# Fitting a nanobody to the thioesterase THEM4

The surface this nanobody covers is mostly loop, with some exposed strand and a small piece of helix. It belongs to acyl-coenzyme A thioesterase THEM4 from Desulfuromonadia, and it offers both aromatic side chains to lean on and backbone groups to hydrogen bond with. All structures and binding effects here are model predictions, not experimental findings.

The target sequence: MLVKGVPFSAENHSHCVMCGELNPLSLRLNFVPDGSGAVSAFFQGNVLLQGYDGILHGGVISALLDSAMTHCLFHRKIEAVTGELLVKFAAPVPYNVWLTVRGWLVSATPPLHVLKAELLQAGAVMASADAKFMQRYQYNGQY

The starting nanobody: QVQLVESGGGLVQPGRSLRLSCAASGYISSDSPKAWYRQAPGKQRELVASIMGNGETNYADSVKGRFTISRDNGKNTVYLQMNSLKPEDTAVYYCNVNASGYWGQGTQVTVSS

Residues are numbered sequentially along each chain, without an antibody numbering scheme. At the start, the binder's three variable loops (CDRs) gather around two target aromatics. Ser32 and Pro33 of CDR1 and Asn98 of CDR3 meet target Trp98, while Pro33 and CDR2's Ser50 and Met52 meet target Phe42. The framework takes part too, with Leu47 and Asp61 bonding backbone to backbone with target Pro33 and Gly35.

Each design is built from, and compared with, the parent sequence, meaning the best one so far.

## 1. P33M

Q: Binder Pro33, in CDR1, rests against target Phe42 and Trp98. Would P33M make a stronger or weaker binder?

A: Much weaker, by prediction. The model finds no convincing way to dock the variant. Proline's ring restrains the backbone, so a long, flexible methionine may cost the loop its shape. Proline stays.

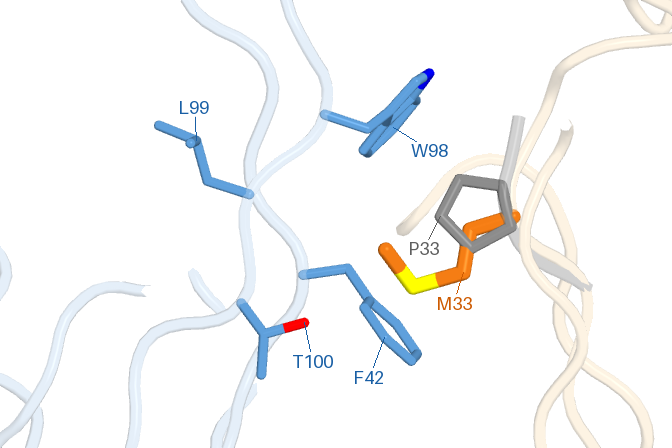
P33M laid onto the parent's pose near target Phe42 and Trp98, with the old side chain gray, the new one orange and target residues blue. Dashes in these pictures mark polar contacts in a single prediction; the description keeps to bonds found in a majority of the models.

## 2. G101W

Q: Binder Gly101, in CDR3, has no consistent contact with the target. Does G101W make the nanobody less effective at binding?

A: No, it is predicted to be far more effective. Trp101 lies against target Pro7, Cys19, Gly20, Glu21, Arg28 and Asn30, and hydrogen bonds to Asn30. Its neighbours join in: the Ser100 backbone bonds to target Asn30, and Tyr102 to target Arg28. The broad indole ring probably anchors CDR3 among these loops. G101W enters the parent sequence.

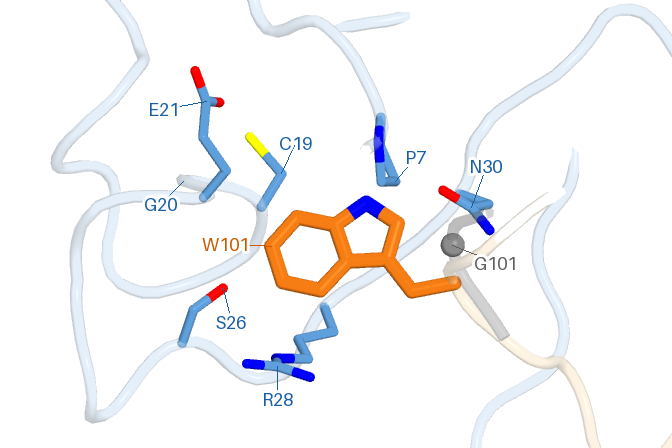
G101W with target residues including Cys19, Glu21, Arg28 and Asn30.

## 3. D31E and S32H

Q: In CDR1, Asp31 grazes target Trp98 and Ser32 sits against it. Is the D31E and S32H variant worth synthesizing for tighter binding?

A: No, it is expected to bind far worse. No reliable complex emerges. Both side chains grow and may crowd target Trp98, but their effects cannot be separated. Neither is kept.

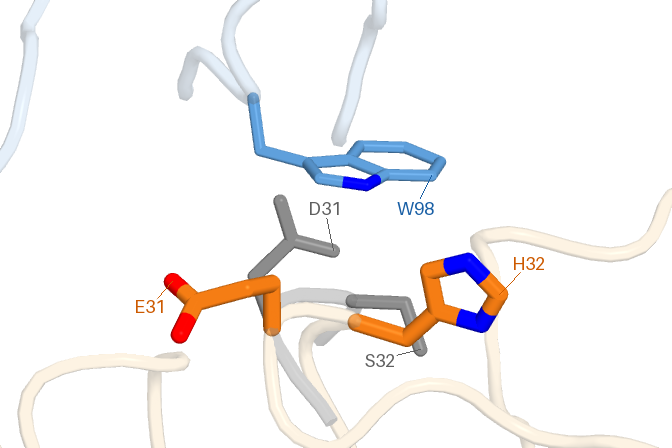
D31E and S32H beside target Trp98.

## 4. D31Y

Q: D31Y alone replaces the binder aspartate that skims target Trp98. What is the verdict: tighter, looser or the same?

A: Far looser in the model, with no dependable binding position. So faint an original contact does not explain the loss, though CDR1 may need a small polar residue here to hold its shape.

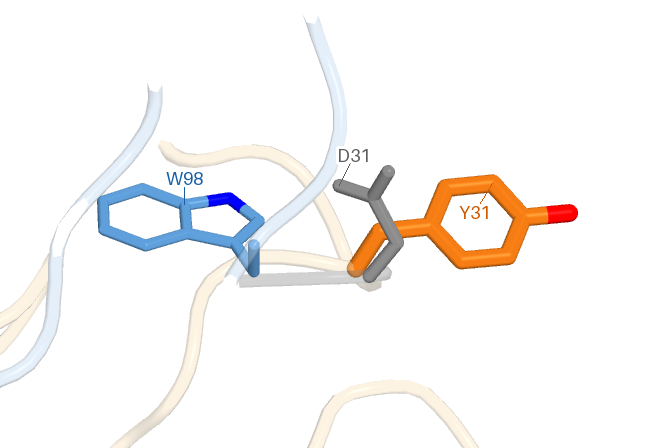
D31Y overlaid on the parent's pose, next to target Trp98.

## 5. W101F

Q: Binder Trp101 touches several target loop residues and hydrogen bonds to Asn30. If W101F is made, is binding stronger or weaker?

A: The prediction is much weaker, and the binder's placement becomes uncertain. Phenylalanine is smaller than tryptophan and lacks its ring NH, suggesting that an aromatic ring alone is not enough.

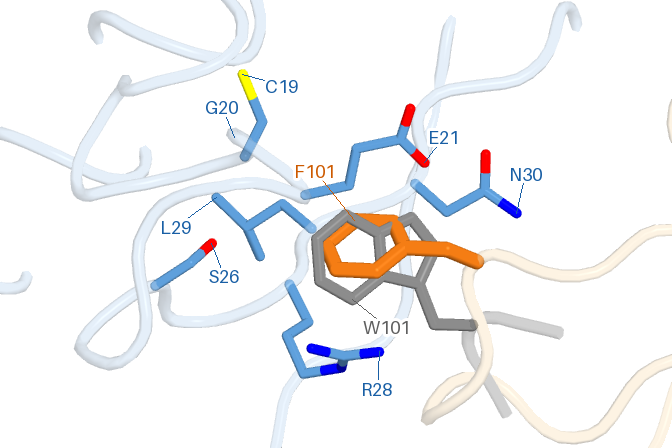
W101F among target Cys19, Glu21, Arg28 and Asn30.

## 6. P33F

Q: P33F puts an aromatic ring where the binder's proline meets target Phe42 and Trp98. Does it render the binder less effective?

A: Yes, far less, according to the model, which cannot settle on a bound arrangement. Aromatic rings can stack, but this spot seems to favor proline's compactness and rigidity.

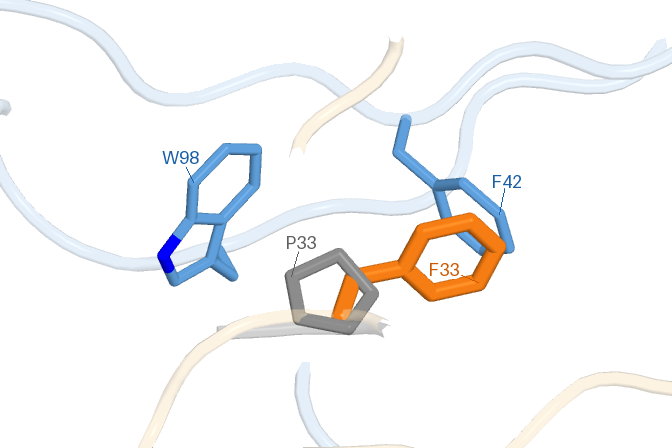
P33F superimposed on the parent's pose, with target Phe42 and Trp98.

## 7. D31V and S100Y

Q: Binder Asp31 brushes target Trp98, and the backbone of Ser100 in CDR3 bonds to target Asn30. Is D31V with S100Y worth making for a tighter grip?

A: No, predicted binding is far worse, and no trustworthy docking results. Branched valine could distort CDR1, bulky tyrosine could crowd CDR3, or both.

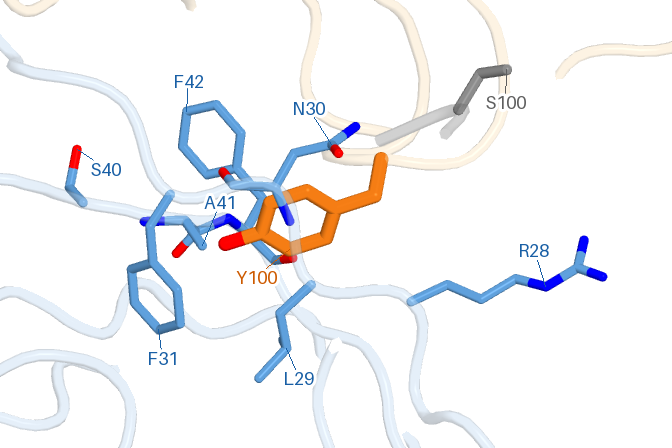
S100Y laid onto the parent's pose near target Arg28, Asn30 and Phe42.

## 8. P33I and W101V

Q: Binder Pro33 contacts target Phe42 and Trp98, while Trp101 occupies the loops around target Asn30. Do P33I and W101V together give tighter, looser or the same binding?

A: Much looser, as computed. The nanobody shifts to a different pose, with Ile33 against target Ala38 and Trp104, and Val101 against target Gly123. Both replacements are hydrophobic, so the original fit likely depends on shape as well as greasiness, though neither can be blamed alone.

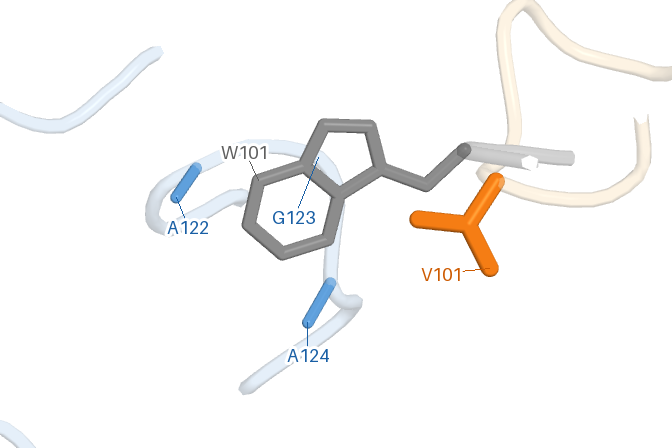
W101V near target Ala122, Gly123 and Ala124, with the parent laid onto the new pose.

## 9. S100G

Q: Binder Ser100 bonds to target Asn30 through its backbone. Would trimming its side chain with S100G strengthen or weaken binding?

A: It is predicted to weaken it greatly. Gly100 only brushes target Asn30, and binder Tyr102 loses its bond to target Arg28. Glycine's extra freedom here may unsettle the stretch that presents Trp101.

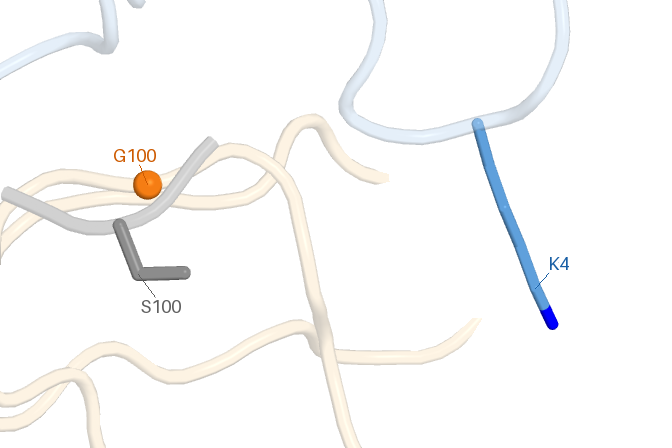
S100G shown with target Lys4.

## 10. P33D

Q: P33D swaps the binder proline lying on target Phe42 and Trp98 for an aspartate. Is the nanobody less effective as a result?

A: Yes, modelled binding falls sharply, leaving no clear docking position. Burying a charge against aromatic rings is probably costly, and like methionine and phenylalanine, aspartate gives up proline's backbone restraint.

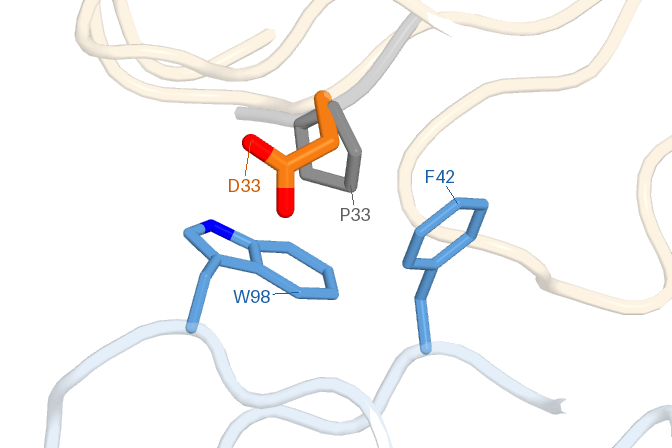
P33D overlaid on the parent's pose beside target Phe42 and Trp98.

## 11. E56S and W101Y

Q: Glu56 in CDR2 just reaches target Ala122 and Gly123, and binder Trp101 spreads across the target's loops. Does E56S with W101Y merit synthesis if tighter binding is the goal?

A: No, it is expected to bind worse. Ser56 makes no lasting contact, Tyr101 keeps only target Glu21 and Asn30, and binder Tyr102 lets go of target Arg28. The smaller ring's reduced coverage is a plausible cause, although E56S may contribute. The parent sequence still carries only G101W.

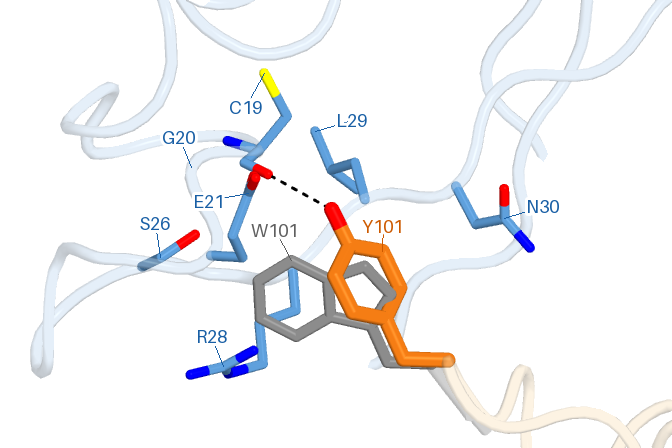
W101Y with target Cys19, Glu21, Arg28 and Asn30.

## 12. M52F

Q: Met52 in CDR2 leans on target Phe42. What is the call on M52F: tighter, looser or the same?

A: About the same, by prediction. Phe52 also leans on target Phe42, so either hydrophobic side chain appears to serve. The backbone bond from binder Ser100 to target Asn30 disappears without an evident net cost. Methionine stays.

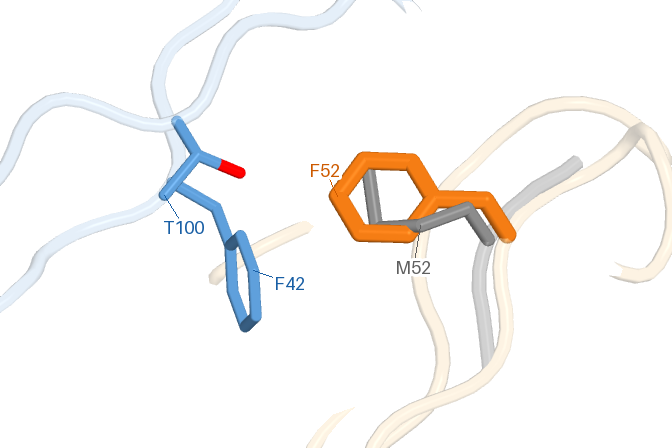
M52F next to target Phe42 and Thr100.

## 13. D31N

Q: Binder Asp31 lies at the fringe of target Trp98. With D31N, would you expect a stronger or weaker binder?

A: Neither; computed binding is comparable. Asn31 makes the same glancing contact. Given the result with tyrosine, a small polar shape seems to matter more here than charge. The parent sequence keeps Asp31.

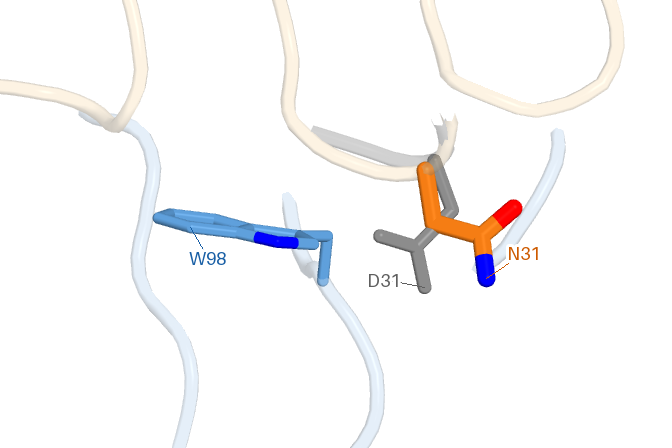
D31N alongside target Trp98.

## 14. N54D and Y102E

Q: Asn54 in CDR2 lightly touches target Ala122, and Tyr102 in CDR3 hydrogen bonds to target Arg28. Do N54D and Y102E make the binder less effective?

A: No, the model rates it more effective. Asp54 still only grazes target Ala122, and Glu102 has no stable contact. Binder Trp101 gains a bond to the backbone of target Arg28, while Ser100 loses its bond to target Asn30.

These contacts do not clearly explain the gain. Added negative charge may suit target Lys4 and Arg28, or Trp101 may seat better. Neither substitution is tested alone, and both join the parent sequence.

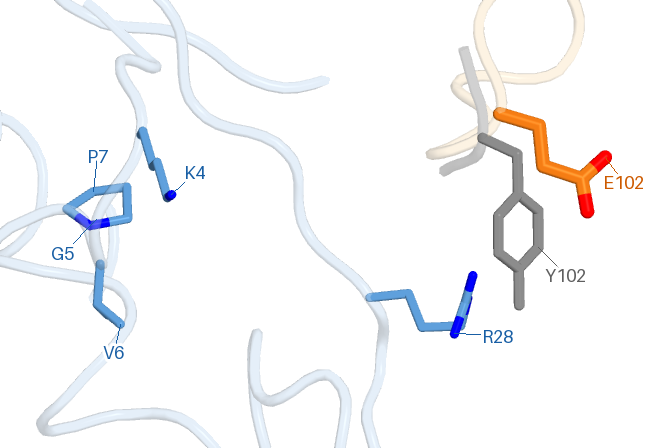
Y102E with target Lys4, Pro7 and Arg28.

## 15. A99G

Q: Ala99 in CDR3 nestles against target Phe42 and Trp98. Is A99G worth synthesizing for tighter binding?

A: Likely yes, since predicted binding improves. The backbones of Gly99 and Ser100 both gain bonds to target Asn30, and binder Asn98 settles against target Trp98 as Ser32 leaves it. Removing the methyl group may let CDR3 bend into a closer fit. A99G is kept.

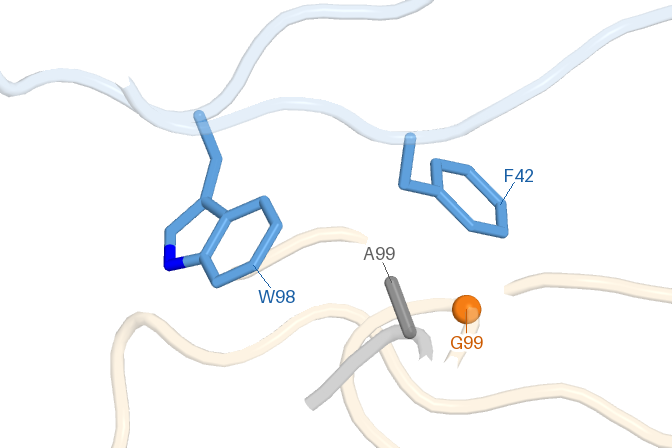
A99G beside target Phe42 and Trp98.

## What this target wants from a binder

The best design carries N54D, A99G, G101W and Y102E, and is predicted to bind far better than the start, with a confidently modelled interface.

Its sequence: QVQLVESGGGLVQPGRSLRLSCAASGYISSDSPKAWYRQAPGKQRELVASIMGDGETNYADSVKGRFTISRDNGKNTVYLQMNSLKPEDTAVYYCNVNGSWEWGQGTQVTVSS

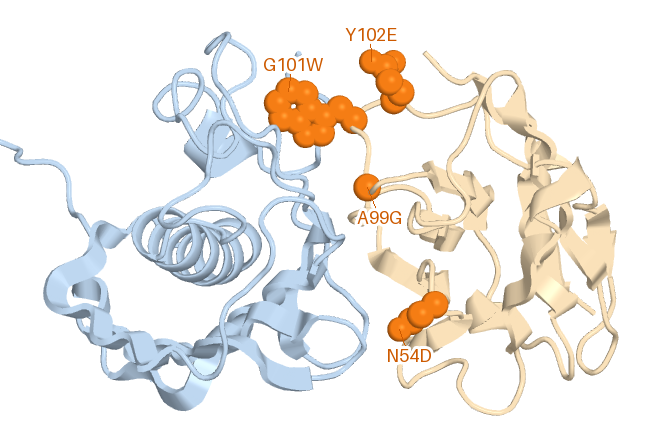
The final complex, with the target pale blue, the binder pale orange and side chains that differ from the start as orange spheres.

The predictions favor tryptophan at binder position 101 most clearly. In the final design it lies against target Cys19, Glu21, Arg28 and Asn30 and bonds to the backbone of Arg28 and Leu29. Beside it they favor glycine at 99 and serine at 100, whose backbones engage target Asn30. Acidic residues at binder 54 and 102 are favored as a pair.

Over target Phe42 and Trp98, the preference is for proline at binder 33, supported by Ser50, Asn98 and either methionine or phenylalanine at 52. The framework, including Tyr37, Leu47 and Asp61, holds the target loop from Val32 to Gly35, though no substitution tests it.

The predictions argue against replacing binder Pro33, shrinking Trp101, putting glycine at 100, or trading the small polar residue at 31 for a bulky one.